Changing an antibody Fv against a SnoaL-like domain protein

The target, a SnoaL-like domain protein from Rhodobacterales: MTTERARRVEWMAKEHAAAWSEGASQKIAELFAEHGTISVNGGEPHVGRAAIGENAKELLATFPGLVVHCRETRHAGDRAVFIWTLEGNHAETGNFVSLAGWHEWELNDDMQVKRCCGFFDAGDLERQIKGK

The starting Fv: VH: QVQLVQSGAEVKKPGASVKVSCKASGYDFTKNIMHWVRQAPGQGLEWMGETYLNTGEATYNEKFKGKATMTRDTSTSTAYMELSSLRSEDTAVYYCTIFFRFTDGASYWGQGTLVTVSS VL: DIVMTQTPLSLSVTPGQPASISCRSSQSSSFFDVFDYFEWYLQKPGQSPKLLIYKATDRASGVPDRFSGSGSGTDFTLKISRVEAEDVGVYYCFQKKSSSSTFGQGTKLEIK

Predicted complex (target, then binder):
Amino acid sequence: MTTERARRVEWMAKEHAAAWSEGASQKIAELFAEHGTISVNGGEPHVGRAAIGENAKELLATFPGLVVHCRETRHAGDRAVFIWTLEGNHAETGNFVSLAGWHEWELNDDMQVKRCCGFFDAGDLERQIKGK
Amino acid sequence: QVQLVQSGAEVKKPGASVKVSCKASGYDFTKNIMHWVRQAPGQGLEWMGETYLNTGEATYNEKFKGKATMTRDTSTSTAYMELSSLRSEDTAVYYCTIFFRFTDGASYWGQGTLVTVSS
Amino acid sequence: DIVMTQTPLSLSVTPGQPASISCRSSQSSSFFDVFDYFEWYLQKPGQSPKLLIYKATDRASGVPDRFSGSGSGTDFTLKISRVEAEDVGVYYCFQKKSSSSTFGQGTKLEIK
């Protein structure tokens, strides 16, 4: 029961990381419930699979060859944490970025993400984009 | 020097198509996003969509989905915007533009292409 | 579906006086909360538009320091500390947000 849920959460995180690494924006959005949300660093949420997919397309085009790794997962009840790393080259500057962060997930009864909050060091990302 | 040079003015009949080109020079073509903006006579600027020049993926203003097609050819450093099923209200100047947000904060605009649609 | 409201739509200013243009968006333009994808453009008569301000507050290359931008989230302001004759034209705010980028209606600035 708890072990099965832990294994399912880990599988979800690894599949999500693979979808990002494959550039599969529709597959990225399919992690989420139909009206699910994602916000980044406490910003305004993207609501629904269509908006999430369009946001993913923008990020994927900004970092061609983007690779996301699932490093760890945690779960408690309907809550999960997906600890990731992300790397790629910025489309405008060509500079390599390597970023560590996490997602906090709230899951519905069908094990879809109804609410996601992403966190990472935004200042560090900007420095790396500029080559600093 | 960064430069965007657009194709010349066109006169079209309703129902026809037009393909505007934008040839870029002076920078690594795949390292930017090409935006397309139109301006009807006496009107404001209207964002039509963009092409990520690295991947060729385009994103459209909802108003232009199914009407505009934005592409690029990396071998000639040229972006294209094609409009189908032209109507008289499509008469406008069409601009291509790029912006270097993370390098020098400079934007570059094509000279504009007048497309006139009349019967 | 972003609604951008720019005020005023027209300004008549005596040279040397300040001017202020406001832009309000129905949705925030922040990307990764690092980048406010909000810009101000000036289109002088008979010319292509020219970038004045990007990231809401940063002056574009070659733009005089009498131009300043402020704001975040949904409310943004362009200020001209002392208007000069060369500043005439139409000012546009612009917001980039995923697939919903939008210009404001424009503000025509004229010398009185």

The site spanned a helical stretch around target E54, E58 and A61, a loop around E92, a helix bearing E126 and K130, and a hydrophobic patch including V40 and L59. Below, HC and LC mark the antibody's heavy and light chains, each numbered sequentially, and residues without a chain label belong to the target. All structures and binding outcomes here were computed, and none was measured in an assay.

1. HC F102->Y + LC D33->G scored above the starting Fv and became the working design. In CDR-H3, tyrosine kept phenylalanine's contacts with H90, E92 and I129 and added T93 and K130, plausibly because a hydroxyl-tipped ring suits this partly polar surface. The CDR-L1 glycine gave up a hydrogen bond to the G43 backbone. Neither change was tested alone.

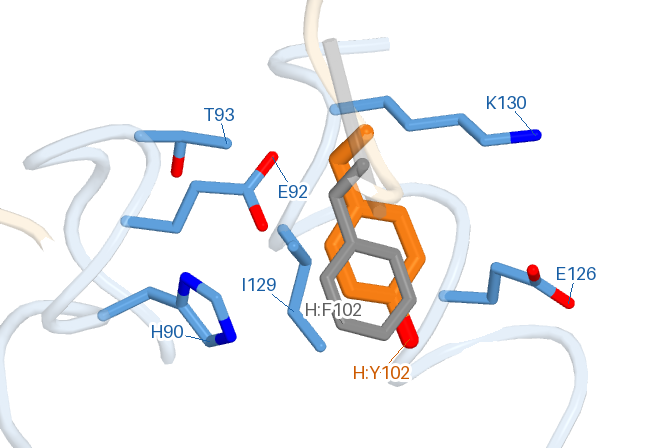
HC F102->Y beside target H90, E92, T93, E126, I129 and K130, with the old side chain gray, the new one orange and target residues blue. Only one of the repeated predictions is pictured each time, with dashes for its possible hydrogen bonds; a bond that most other predictions lack is treated as absent in the text.

2. With HC E57->D + LC S30->L + LC S98->D, computed binding went down. The shorter CDR-H2 acid lost its salt bridge to K57, while the leucine only grazed G42. LC D98 in CDR-L3 gained a hydrogen bond to H46, apparently too little compensation.

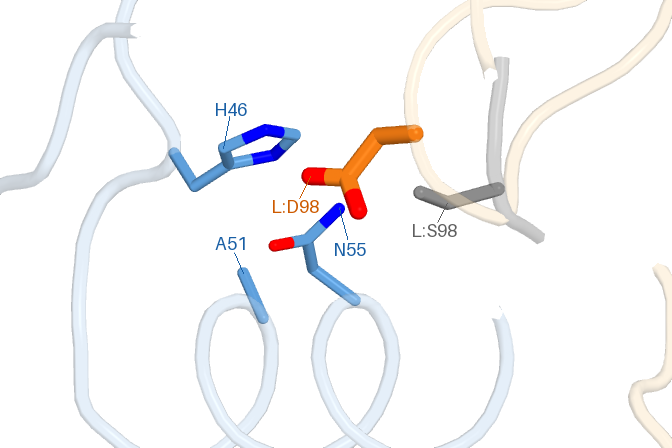
LC S98->D with target H46, A51 and N55.

3. HC K31->R + HC I33->H was far superior by the score, and both CDR-H1 changes were kept. Arginine lay against A91 and E92, as lysine had. Histidine packed on A61 and hydrogen-bonded to T62, where isoleucine had made no steady contact. That makes the polar ring the likelier contributor, though the pair was never separated.

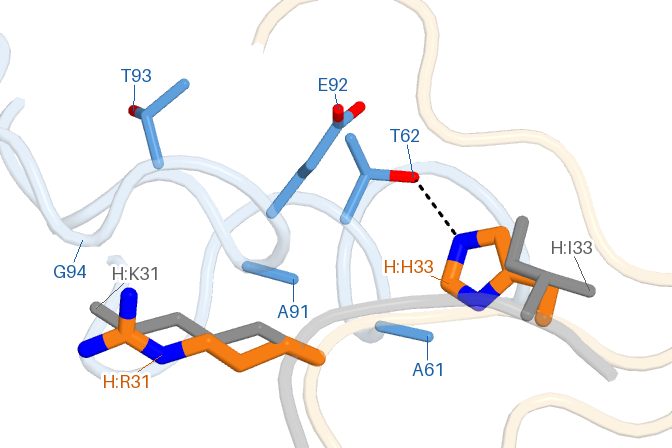
HC K31->R + HC I33->H with target A61, T62 and A91 to G94.

4. HC Y52->F + LC S28->D scored below the working design. Without its hydroxyl, the CDR-H2 ring moved from K57, E58 and A61 to P64 and A91. The CDR-L1 aspartate lay against E44, where two acids may have repelled each other.

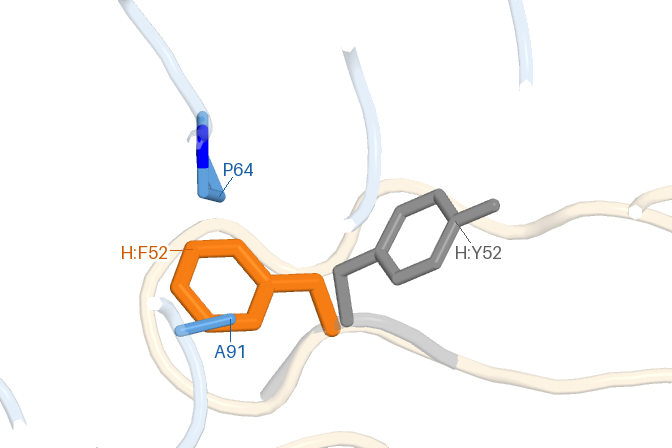
HC Y52->F with target P64 and A91.

5. HC N54->F + HC A58->E made binding much less likely, by the model. The CDR-H2 asparagine had packed on A61 and hydrogen-bonded to its backbone, a bond that a phenyl ring cannot make. Neither new residue held a steady contact.

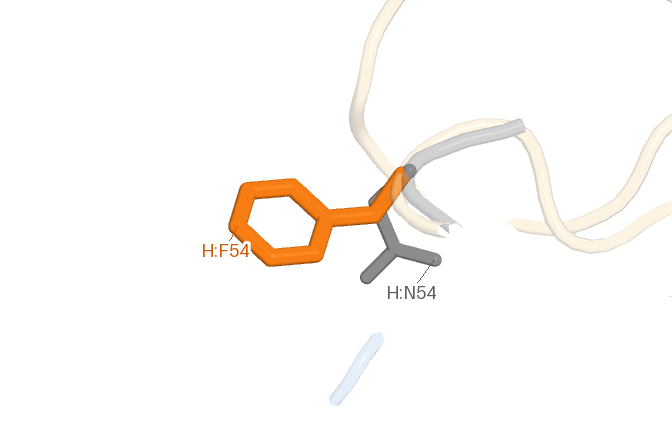
HC N54->F, with no target residue near enough to draw.

6. LC S28->Q + LC F32->Y was far inferior by the score. Glutamine gained contacts along E44 to H46. Tyrosine kept V40, traded F120 for N55 and L59, and hydrogen-bonded to the A56 backbone. These contacts do not explain the drop, although burying a hydroxyl among hydrophobic residues may have been costly.

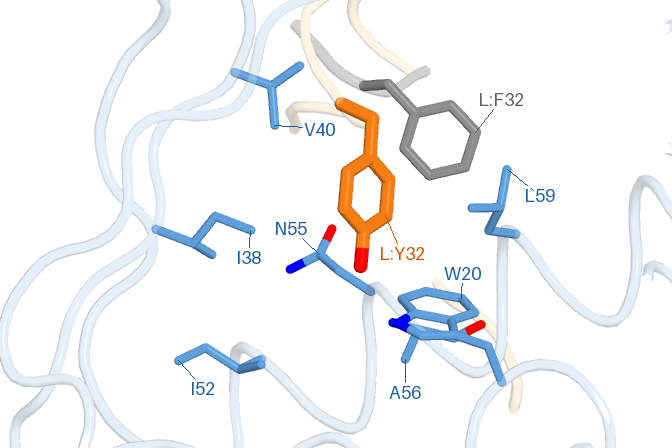
LC F32->Y among target W20, V40, N55, A56 and L59.

7. Computed binding fell with HC Y52->V + HC T59->Y. In CDR-H2, the smaller valine kept A61 and reached P64 but lost K57 and E58. The new tyrosine covered K57 and A61 at the price of threonine's hydrogen bond to E54, possibly a poor exchange.

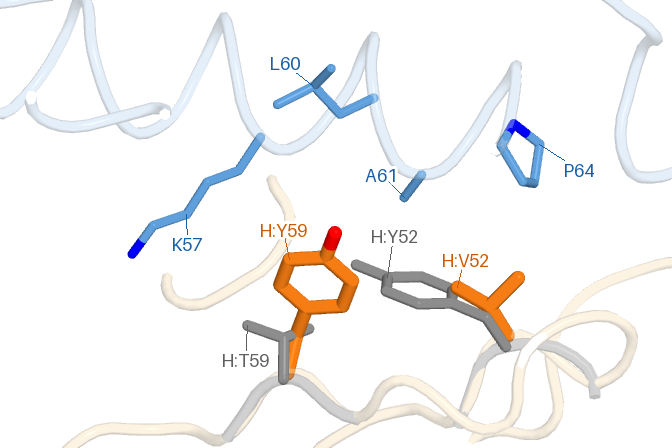
HC Y52->V + HC T59->Y with target K57, L60, A61 and P64.

8. HC T103->P + LC F31->R scored far below the working design, and the model could not place the antibody with confidence. The CDR-H3 threonine had hydrogen-bonded to E92 through both backbone and side chain, and proline has neither an amide hydrogen nor a hydroxyl. Arginine replaced a CDR-L1 ring that had rested on L125, E126 and I129. Either loss could have been responsible.

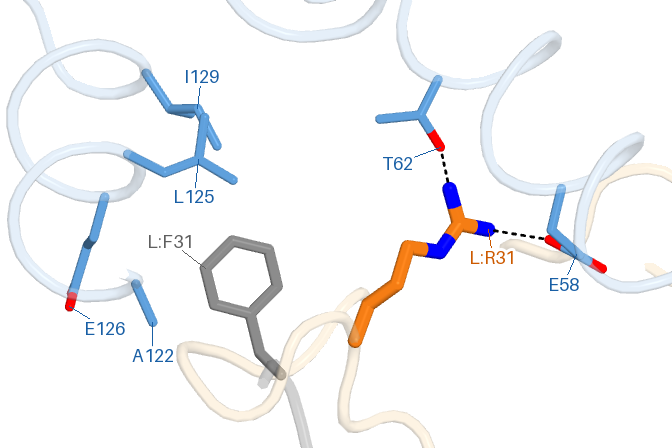
LC F31->R with target E58, T62, L125, E126 and I129.

9. Computed binding went up with LC S30->D + LC Y37->N + LC S98->A, and all three were carried forward. Two idle CDR-L1 positions gained partners: aspartate touched G43 and made a backbone hydrogen bond to H46, while asparagine hydrogen-bonded to E58. Alanine replaced serine's hydrogen bond to E58 with a backbone one and fitted against E54, K57 and E58. Elsewhere, HC Y102 gained a hydrogen bond to E126. The benefit may have been shared among these contacts.

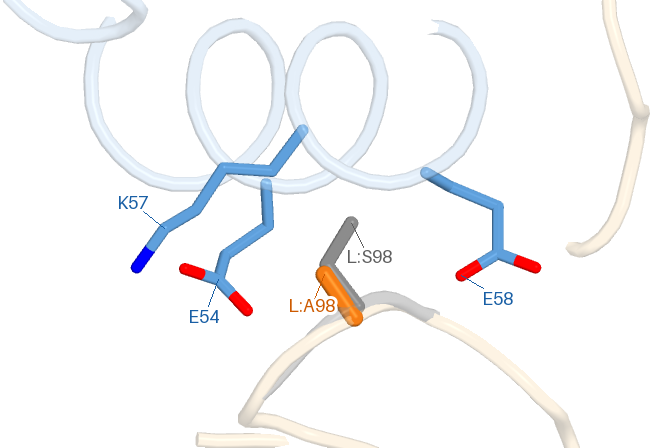
LC S98->A with target E54, K57 and E58.

10. HC F99->M + HC R101->H + LC N37->S left the design much less likely to bind, by the model. Methionine lost a marginal E92 contact. Histidine kept the backbone bond to E92 but probably carried less positive charge near that acid. Serine, perhaps too short, lost the hydrogen bond to E58.

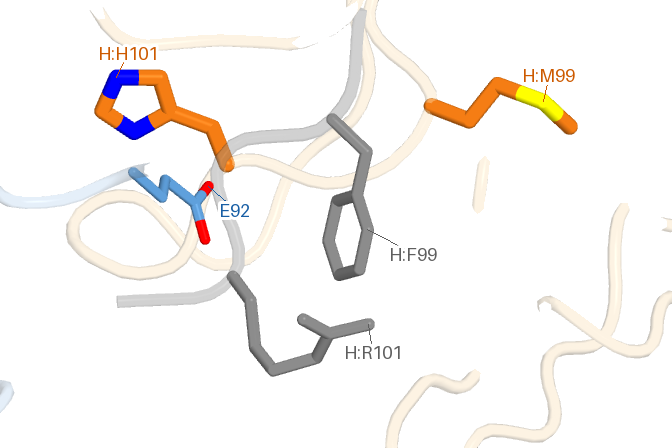
HC F99->M + HC R101->H with target E92.

11. For HC R101->K + LC A98->G, computed binding dropped sharply. Lysine preserved both the charge and the backbone bond to E92. Glycine only brushed E58, suggesting that alanine's methyl group had helped seat CDR-L3. The antibody shifted, and CDR-H1 lost contacts with A91, E92 and G94.

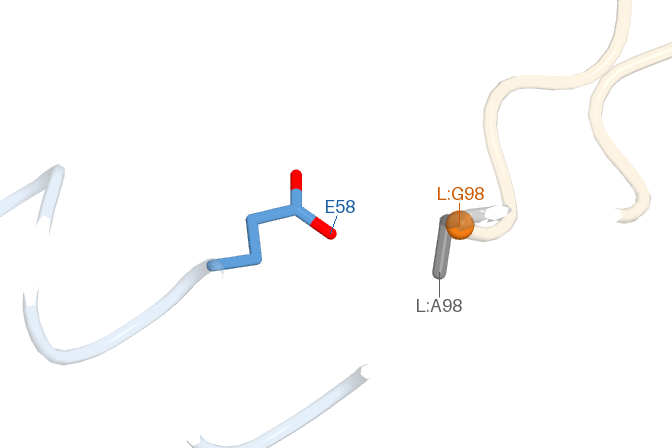
LC A98->G with target E58.

12. HC Y102->D + LC A98->K scored far below the working design. Aspartate kept the backbone bond to E92 but lost the ring's broad packing and its E126 hydrogen bond, and it brought negative charge close to E92. Lysine kept the backbone bond to E58 and lay on K57 and A61. The missing ring and the repulsion offer the simplest explanation.

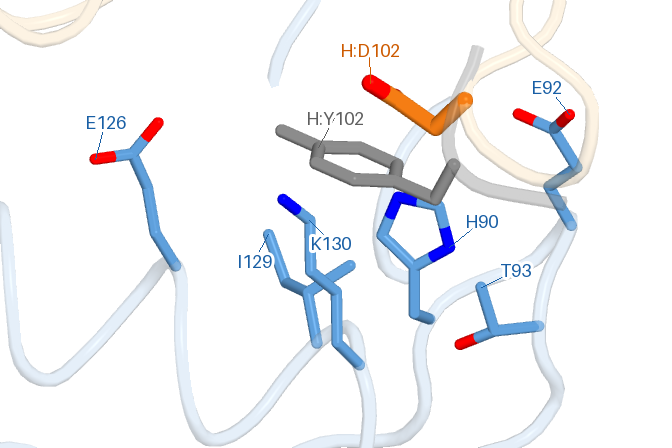
HC Y102->D with target H90, E92, T93, E126, I129 and K130.

13. LC S28->V + LC F32->P + LC G33->E proved far inferior by the score. Valine lost serine's hydrogen bond to the E44 backbone, and proline abandoned the ring's contacts with W20, V40, N55 and L59. Glutamate merely skimmed A122 and E126. The binding position shifted, plausibly because CDR-L1 had lost its hydrophobic anchor.

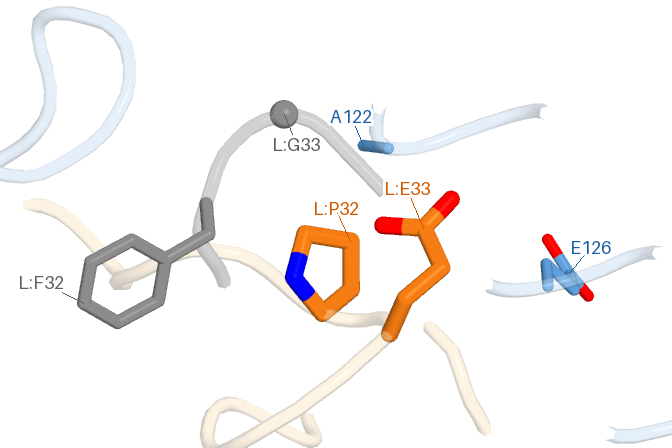
LC F32->P + LC G33->E with target A122 and E126.

14. HC Y102->I + LC S28->N made binding less likely, by the model. Isoleucine still touched E92 and K130 but lost H90, T93, E126 and I129, suggesting that hydrophobicity alone could not replace a broad ring. Asparagine kept serine's contacts and added a hydrogen bond to the P45 backbone.

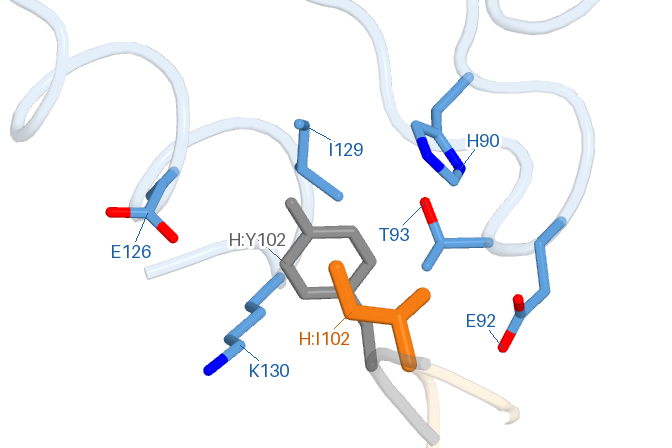
HC Y102->I with target H90, E92, T93, E126, I129 and K130.

15. Computed binding went steeply down with LC D30->I + LC S100->R. Isoleucine lost the G43 and H46 contacts. The CDR-L3 serine had held E54 through backbone and side-chain hydrogen bonds, whereas arginine found no steady partner despite its complementary charge. It may have been too bulky, and the antibody settled differently.

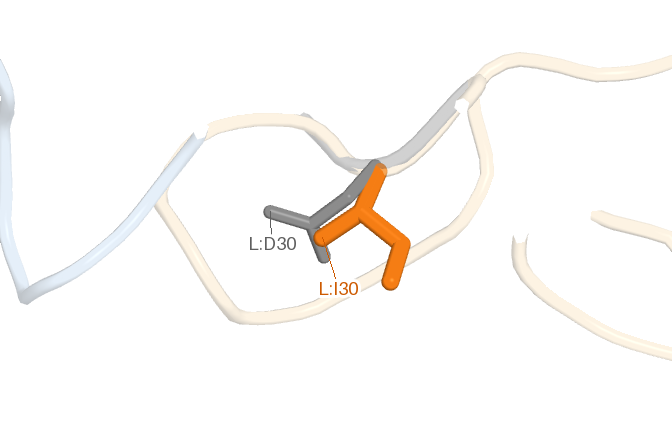
LC D30->I, with no target residue close enough to show.

16. HC Y52->V + HC Y102->L + LC S28->P scored far below the working design. Valine lost the contacts that the ring now made with P64 and A91, and leucine retained only the backbone bond to E92. Proline stayed against E44 and H46 without serine's hydrogen bond. As in steps 12 and 14, a nonaromatic residue at HC 102 covered much less of the target.

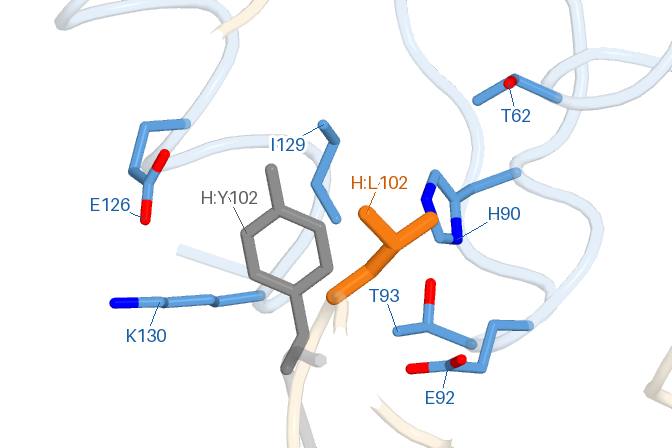
HC Y102->L with target H90, E92, T93, E126, I129 and K130.

17. LC G33->H + LC N37->D was inferior by the score. Histidine packed on V40, but aspartate lost the hydrogen bond to E58, as expected when an amide donor becomes an acid facing another acid. The pose moved as well, and CDR-H1 rearranged its contacts around E92.

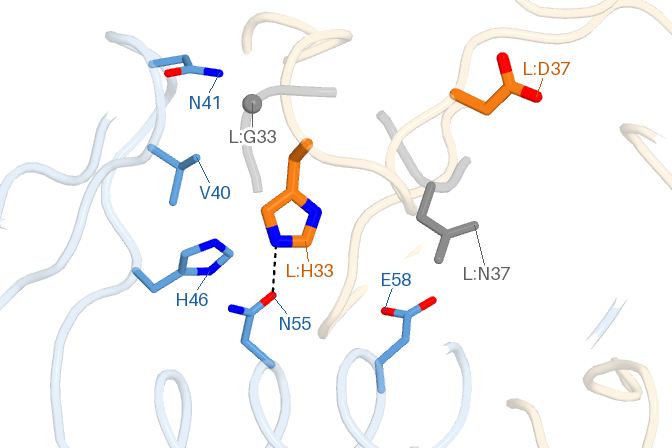
LC G33->H + LC N37->D with target V40, N41, H46, N55 and E58.

The best design came from step 9 and combined the changes of steps 1, 3 and 9. It scored far above the starting Fv, with a confidently predicted interface.

Its sequence: VH: QVQLVQSGAEVKKPGASVKVSCKASGYDFTRNHMHWVRQAPGQGLEWMGETYLNTGEATYNEKFKGKATMTRDTSTSTAYMELSSLRSEDTAVYYCTIFFRYTDGASYWGQGTLVTVSS VL: DIVMTQTPLSLSVTPGQPASISCRSSQSSDFFGVFDNFEWYLQKPGQSPKLLIYKATDRASGVPDRFSGSGSGTDFTLKISRVEAEDVGVYYCFQKKASSSTFGQGTKLEIK

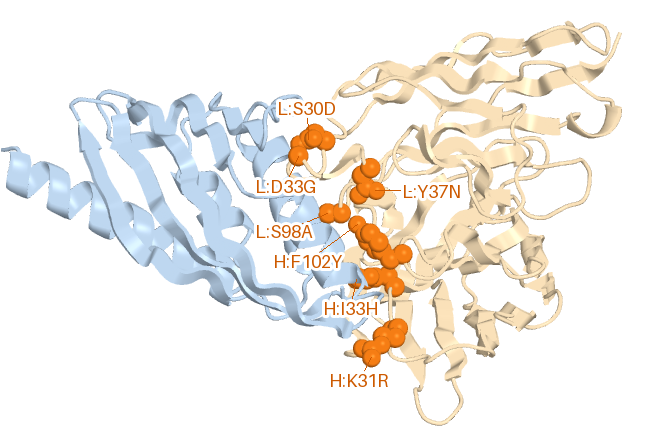
The final complex, with the target pale blue, the binder pale orange and side chains that differ from the start as orange spheres.

Because changes always came in groups, the preferences at single positions remain inferences. At the E92 loop, the predictions favor backbone hydrogen bonds from HC 101 to 103, with arginine at HC 101, threonine at HC 103 and a tyrosine at HC 102 that also reaches E126, I129 and K130. Around A61, they favor polar partners such as HC H33 and HC N54, with HC Y52 nearby. On the hydrophobic surfaces around V40 and L59, they favor phenylalanines at LC 31 and LC 32.

Along E54 and E58, the predictions favor compact residues (LC N37, LC A98 and LC S100) beside the salt bridge from LC K96. LC S28 and LC D30 suit the loop from G43 to H46. The predictions disfavor new acids facing E44, E58 or E92, the removal of interface rings, and prolines or bulky side chains that displace existing hydrogen bonds.